# Fitting a minibinder to a GNAT acetyltransferase

The surface this binder covers offers two strands to pair with, several hydrophobic patches and a helix that ends in acidic residues. It belongs to an acetyltransferase (GNAT) domain-containing protein from Gammaproteobacteria.

The target sequence: MEIKPEFFLDEIFKIEAEGMLSDIMLSTVMVSLAFDFDEQKQKVALDYISDVLRECYDAGHLKVAVQHEGETLYGFALLFIHPQHPATYLHKIFVNEPYRNNGLGTNILKNLTDSVSSVNLVCPDSKVDFYEKNGFRYVQPFQMPENDQFQLSKGLYSGLSVMTSSEDTMEAPIFFLNDNDLRTIAGLK

The starting minibinder, 64 residues long: VKFEIINAFDGLTPAEREERRRKSGRRSRARLLFYLLDMDGDDDDDDRRRLREYYYLDDDDDDE

Computed backbone of the complex, before any changes:
């Protein structure tokens, strides 16, 4: 029986939501919002973030790369897109824990750059050398633009570098949870 | 082992894609920021980089 990649979407969104919530909880943003750990709040927050990602997918703004064998998920990548712009934003590469340290992440990245003409990302400054070895070039430090909906979200994004797989100047759609999302997560019961 | 890239709009006609965007996506677009990558050579004047401020694309019918 052939397993279609859509089979993995719910699992993928849950994994990414767990990672995003973890990043939020380790940031100064959660101190500012007085967010406390609570098993019930964590479950509701994960469902909220998963629903945001699913909404992006249903709206056509998200490409999901899936590497799998049968029902086994090896890893995935999330690329945000906009139909009026050719550049894509690589939001996440993930490799399931049992399969890490075997070059799978590099292989997923190579498959992406072979399949997509313009892949753009922001990464920690410590990862710039890794991406340069994988067909990316450093562009500039990332700096969050001024936007009323992303004042709290700025606190999640420091020490990041912009990188691209293309030679041309391009607009790329970067995904963030906005301030309303962050306030909603902090106020969940 | 398979590697596959999927999107919710795969296989849709242009008209079907436009209809889908009109009915959804406003809230999704509120989480996207666009930026311009400065890829001109080294015409540097200082260390500044340009990032384009995000804009919401309100190109579908309002549901209000």
């Amino acid at each position: 029986m052939e397993i279609k990649p859509e089979f993995f979407l719910d699992e993928i969104f849950k994994i990414e939501a767990e990672g995003m919530l973890s990043d939020i909880m380790l940031s100064t943003v959660m101190v500012s919002l007085a967010f406390d750990f609570d098993e019930q709040k964590q479950k509701v927050a994960l469902d909220y973030i998963s629903d945001v990602l699913r909404e992006c997918y249903d709206a056509g703004h998200l490409k999901v790369a899936v590497q799998h064998e049968g029902e086994t998920l090896y890893g995935f990548a999330l690329l945000f897109i906009h139909p009026q712009h050719p550049a894509t934003y690589l939001h996440k590469i993930f490799v399931n824990e049992p399969y890490r340290n075997n070059g799978l992440g590099t292989n997923i990245l190579k498959n992406l750059t072979d399949s997509v003409s313009s892949v753009n990302l922001v990464c920690p400054d410590s990862k710039v050398d890794f991406y340069e070895k994988n067909g990316f070039r450093y562009v500039q430090p990332f700096q969050m633009p001024e936007n009323d909906q992303f004042q709290l979200s700025k606190g999640l994004y420091s020490g990041l570098s912009v990188m691209t797989s293309s030679e041309d100047t391009m607009e790329a759609p970067i995904f963030f949870l906005n301030d309303n999302d962050l306030r909603t997560i902090a106020g969940l019961k | 082992v398979k590697f596959e890239i999927i999107n919710a709009f795969d296989g849709l006609t242009p008209a079907e894609r436009e209809e889908r965007r009109r009915k959804s996506g406003r809230r999704s677009r509120a989480r996207l920021l666009f930026y311009l990558l400065d890829m001109d050579g080294d015409d540097d004047d200082d260390d500044r980089r340009r990032l384009r401020e995000y804009y919401y694309l309100d190109d579908d019918d309002d549901d209000e």

The binder's first strand pairs with the target from Val64 to His68, and its second runs alongside target Ala172 to Ile174. Between them, a binder helix passes the target stretch from Glu55 to His61. A long loop forms the binder's tail.

All structures and binding effects here are computed predictions, not experimental measurements. Each variant makes a replacement in the current lead, the best binder so far.

## The second strand and the tail

Predicted affinity for the target after Arg49Val is about unchanged. In the binder's tail, Arg49 only grazes target Gln140, and valine finds no lasting partner. The pose shifts and binder Arg27 loses its salt bridge to target Glu55, apparently at little net cost. The starting design remains the current lead.

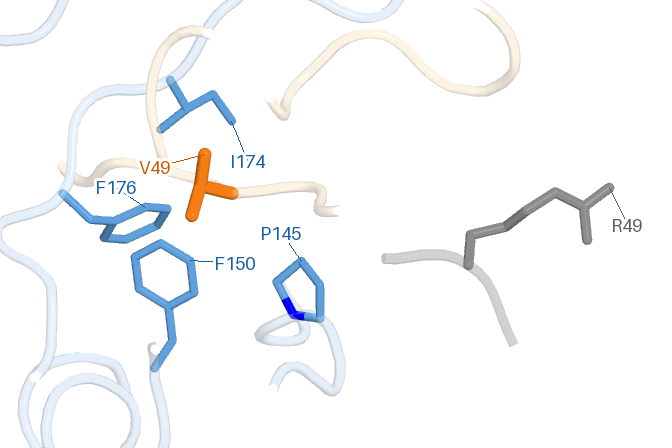
Arg49Val near target Pro145, Phe150, Ile174 and Phe176, with the old binder laid onto the new pose, the old side chain gray, the new one orange and target residues blue. Throughout, dashed lines are the polar contacts of just the one model drawn; the text follows the consensus of the predictions, so the two can differ.

Next comes Leu36Phe, and modelled binding holds. Leucine on the second strand rests against target Glu171, and phenylalanine does the same, while some tail contacts rearrange. A larger hydrophobic group probably has little to gain from a charged neighbor. The current lead keeps leucine.

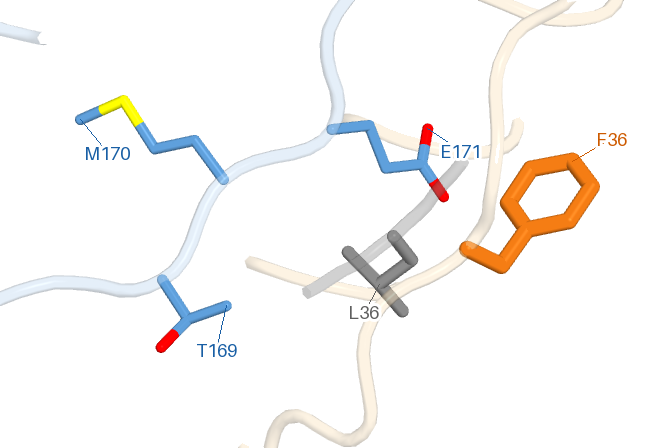
Leu36Phe beside target Thr169, Met170 and Glu171.

The computed verdict on Met39Gln is steady binding. Methionine in the tail lies against target Arg137 and Thr169, with a backbone hydrogen bond to the latter, whereas glutamine only brushes Thr169. Those contacts seem to contribute little, and the replacement is not carried forward.

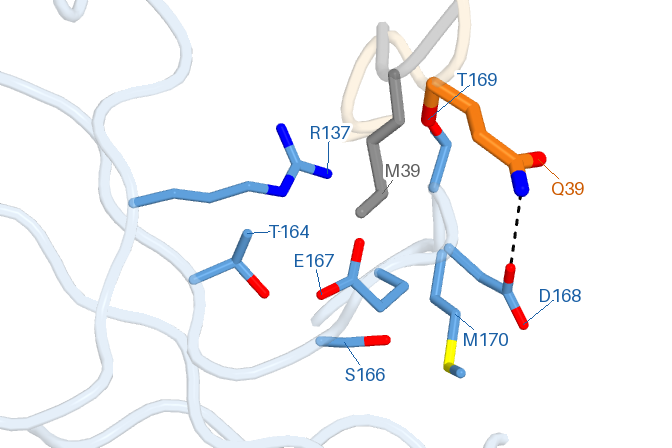
Met39Gln with target Arg137, Thr164 and the loop from Ser166 to Met170.

After Tyr56Lys, the binder is expected to roughly match the current lead in affinity. The tyrosine skims target Asn147, Gln149 and Phe150, while lysine makes no consistent contact. Nearby, binder Tyr55 takes over from binder Leu57 against target His82, suggesting an adaptable tail. The current lead is unchanged.

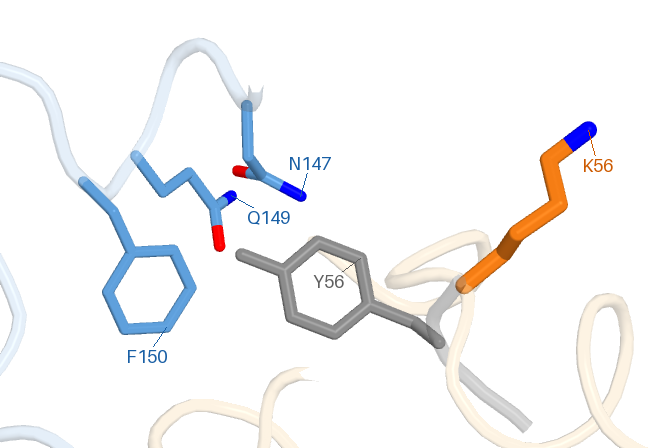
Tyr56Lys near target Asn147, Gln149 and Phe150.

## The helix and the first strand

Predicted affinity after Ser24His is improved. The small serine on the binder's helix hardly reaches target Asp58 and Ala59. Histidine settles against both and against target Glu55, to which it also forms a hydrogen bond. Its ring probably suits this acidic patch by combining greater reach with a hydrogen bond donor.

The gain comes despite losses elsewhere, including the contact of binder Arg29 with target His61 and the salt bridge from binder Arg31 to target Glu55. This variant becomes the current lead.

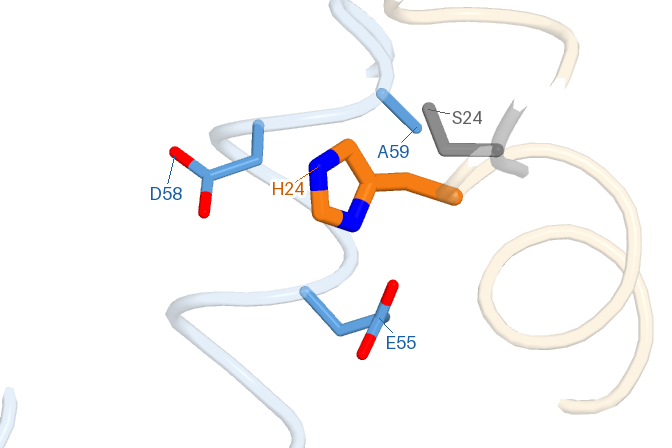
Ser24His with target Glu55, Asp58 and Ala59.

Next comes Ile6Gln, and modelled binding worsens sharply. Isoleucine on the first strand nestles among target Pro5, Glu6, Leu9 and Val64. Glutamine keeps the backbone hydrogen bond with Val64 and adds a hydrogen bond to Glu6, but gives up the packing against Leu9 and Val64. Binder Glu4 also ends up near the like charge of target Glu2. A new polar bond appears to be poor compensation for lost hydrophobic contact, and isoleucine stays.

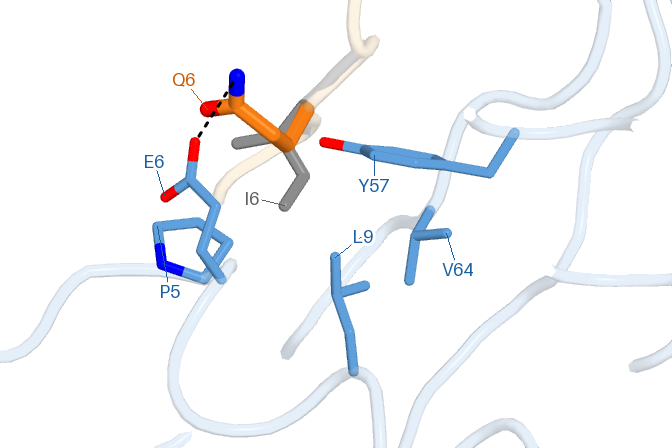
Ile6Gln among target Pro5, Glu6, Leu9, Tyr57 and Val64.

The computed verdict on Arg20Val is weaker binding. Arginine reaches from the helix to form a salt bridge with target Asp58, which the short, uncharged valine scarcely contacts. Binder His24, a helical turn away, also loses its hold on target Glu55 and Asp58. The arginine may therefore both complement the acidic patch and steady its neighbor, and it remains in the current lead.

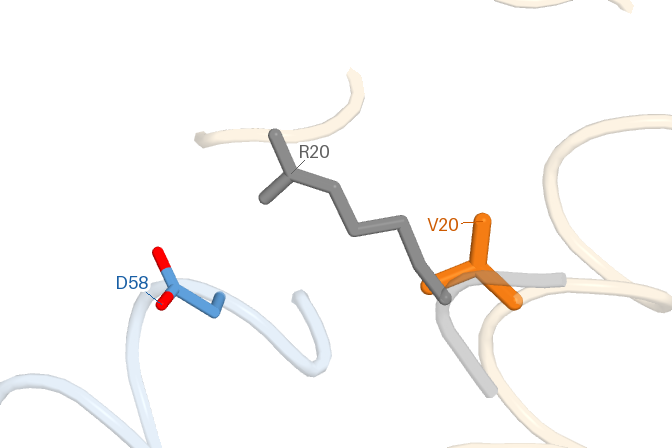
Arg20Val beside target Asp58.

## Where the helix meets the second strand

After Arg31Met, the binder is expected to lose affinity relative to the current lead. Arg31 lies along target Val52, Phe175 and Phe176, pairs its backbone with Phe176 and forms a salt bridge with target Asp181. Methionine is long but uncharged, and it makes only glancing contact with target Ile174, Phe176 and Asn178. The pose shifts, and binder Ala30 loses its backbone hydrogen bond to Asn178. The charge plausibly helps seat this junction, and the variant is set aside.

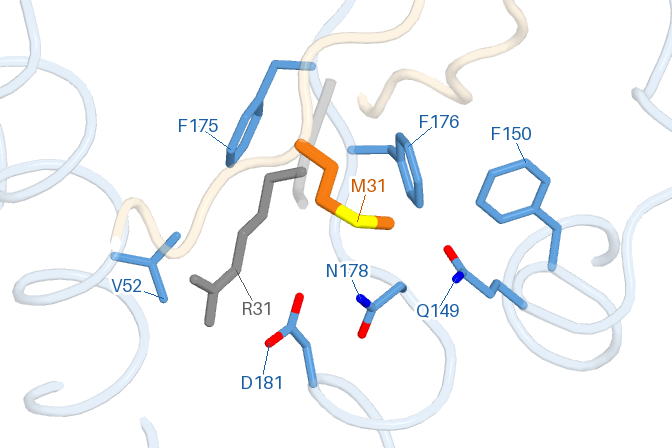
Arg31Met with target Val52, Phe175, Phe176, Asn178 and Asp181.

Predicted affinity after Arg31Lys is reduced. Lysine preserves the salt bridge to target Asp181, the contact with Phe175 and the backbone bond with Phe176, but no longer packs against Val52 or Phe176. Binder His24 also lets go of target Glu55, while binder Arg29 picks it up. Taken with the methionine result, this suggests that the site favors both positive charge and arginine's longer reach and broad, flat tip. Arginine stays.

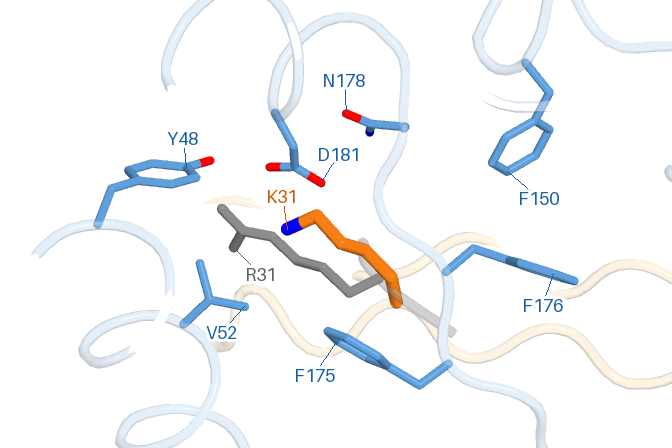
Arg31Lys with target Tyr48, Val52, Phe175, Phe176 and Asp181.

Next comes Ala30Val, and modelled binding worsens. Alanine's backbone hydrogen bond to target Asn178 gives way to a faint contact. Binder Arg31 loses its packing against target Phe176, and binder His24 parts from target Glu55. Valine branches close to the backbone and fits helices less well than alanine, so it may distort the end of this one. The current lead keeps alanine.

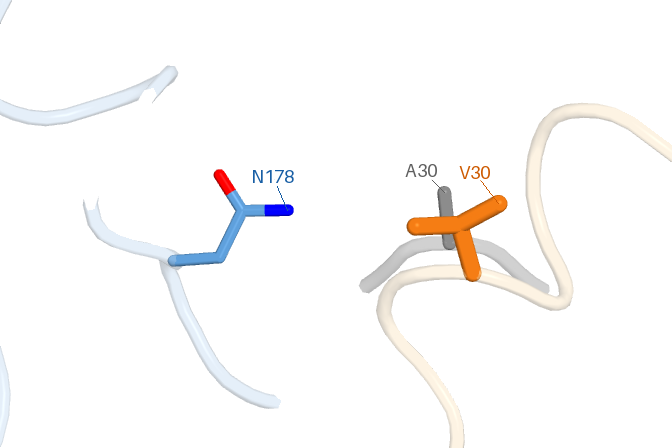
Ala30Val beside target Asn178.

## The first strand and its adjoining loop

The computed verdict on Ala8Gly is much stronger binding. Alanine, in the loop after the first strand, leans on target Tyr57 and Asp58, while glycine only grazes target Tyr57 and Leu62. The local contacts do not explain the gain.

The pose shifts, however, and the helix engages more fully. Binder Arg20 now rests against target Asp58, binder Arg29 returns to target His61, and binder Arg31 regains its salt bridge to target Glu55. Glycine's small size and backbone freedom may let the helix settle while the strand stays paired. This variant, which also carries His24, becomes the current lead.

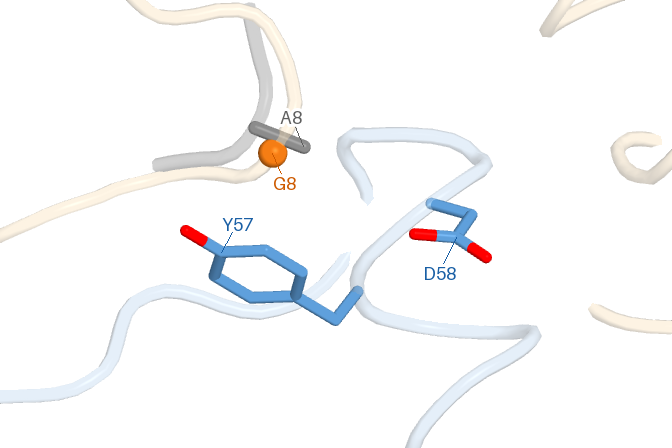
Ala8Gly near target Tyr57 and Asp58.

After Ile6Arg, the binder is expected to show lower affinity than the current lead. Arginine forms a salt bridge with target Glu6 and keeps the backbone pairing, but loses the packing against target Leu9 and Val64. The pose shifts, and binder Asn7 loses its hydrogen bond to the backbone of target Leu62. As with glutamine, engaging Glu6 seems unable to repay the loss of a hydrophobic fit, and isoleucine is retained.

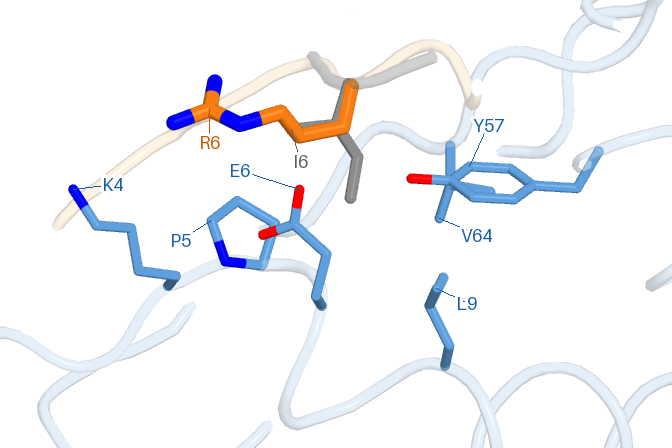
Ile6Arg among target Lys4, Pro5, Glu6, Leu9, Tyr57 and Val64.

## The tail and the helix face

Predicted affinity after Tyr55Trp is essentially unchanged. Binder Tyr55 forms a hydrogen bond with target Glu171 in the starting design, but has no stable partner in the current lead. The larger tryptophan finds none either, although the pose shifts. It is not adopted.

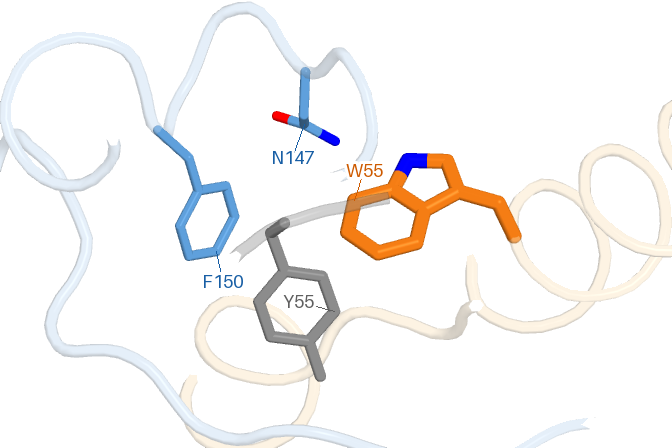
Tyr55Trp near target Asn147 and Phe150, with the old binder laid onto the new pose.

Next comes Tyr55Phe, and modelled binding holds. The pose shifts again, and the ring stays free of lasting target contact with or without its hydroxyl. That probably explains why these aromatic side chains are interchangeable here. The current lead keeps tyrosine.

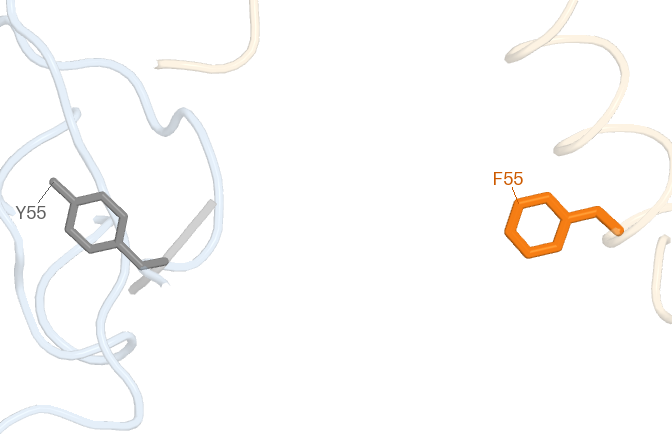
Tyr55Phe with the old binder laid onto the new pose and no target residue close enough to draw.

The computed verdict on Gly25Ala is much weaker binding. Glycine in the helix makes only slight contact with target Ala59 and His61, and alanine makes none that persists. The pose shifts: binder Arg20 stops packing against target Asp58, binder Ser28 leaves target Cys56, and binder His24 loses its hydrogen bond to target Glu55. Alanine usually stabilizes a helix, but here even a methyl group may prevent a close approach. Glycine stays.

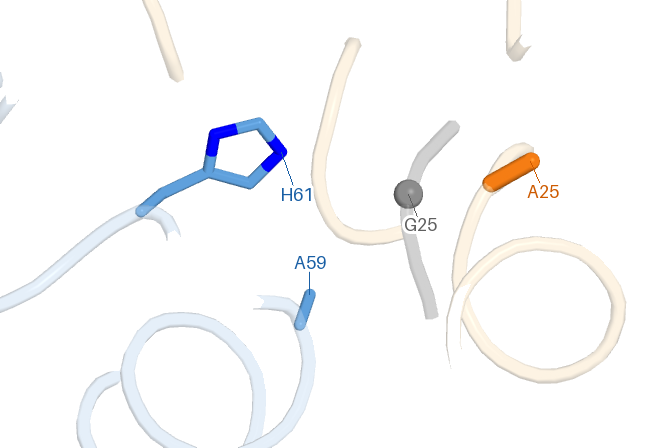
Gly25Ala near target Ala59 and His61.

## The whole interface

The best design overall carries Ser24His and Ala8Gly, and is predicted to bind far better than the starting design.

Its sequence: VKFEIINGFDGLTPAEREERRRKHGRRSRARLLFYLLDMDGDDDDDDRRRLREYYYLDDDDDDE

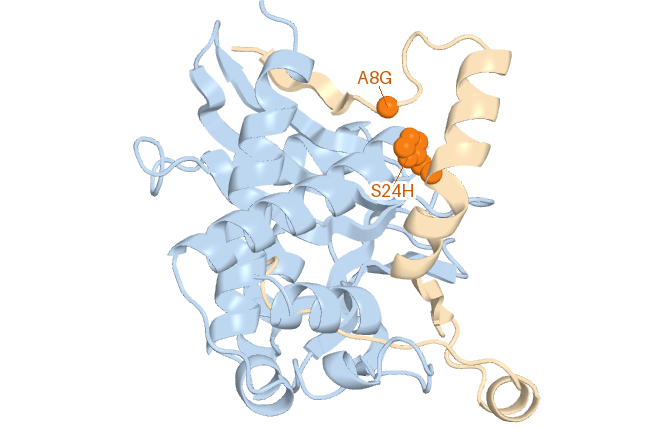
The final complex, with the target pale blue, the binder pale orange and side chains that differ from the start shown as orange spheres.

The predictions favor a binder that pairs with both target strands and holds its helix close to the acidic patch. On the first strand, they prefer a hydrophobic side chain at binder position 6, with isoleucine fitted against target Leu9 and Val64. Binder Phe3 and Leu32 through Tyr35 also make hydrophobic contacts, though no variant tests them.

Along the helix, the favored binder residues are Arg20 for the charge of target Asp58, His24 for a hydrogen bond to target Glu55, and Arg31 for both nonpolar packing and salt bridges to target Glu55 and Asp181. Small residues matter too: the predictions favor glycine at binder positions 8 and 25 and alanine at 30.

They disfavor adding bulk at those small positions, shortening or neutralizing Arg20 and Arg31, and trading the hydrophobic fit of Ile6 for a polar bond. The replacements tried at binder position 36 and in the tail leave predicted binding about where it was, so the clearest preferences lie in the first strand, its adjoining loop and the helix.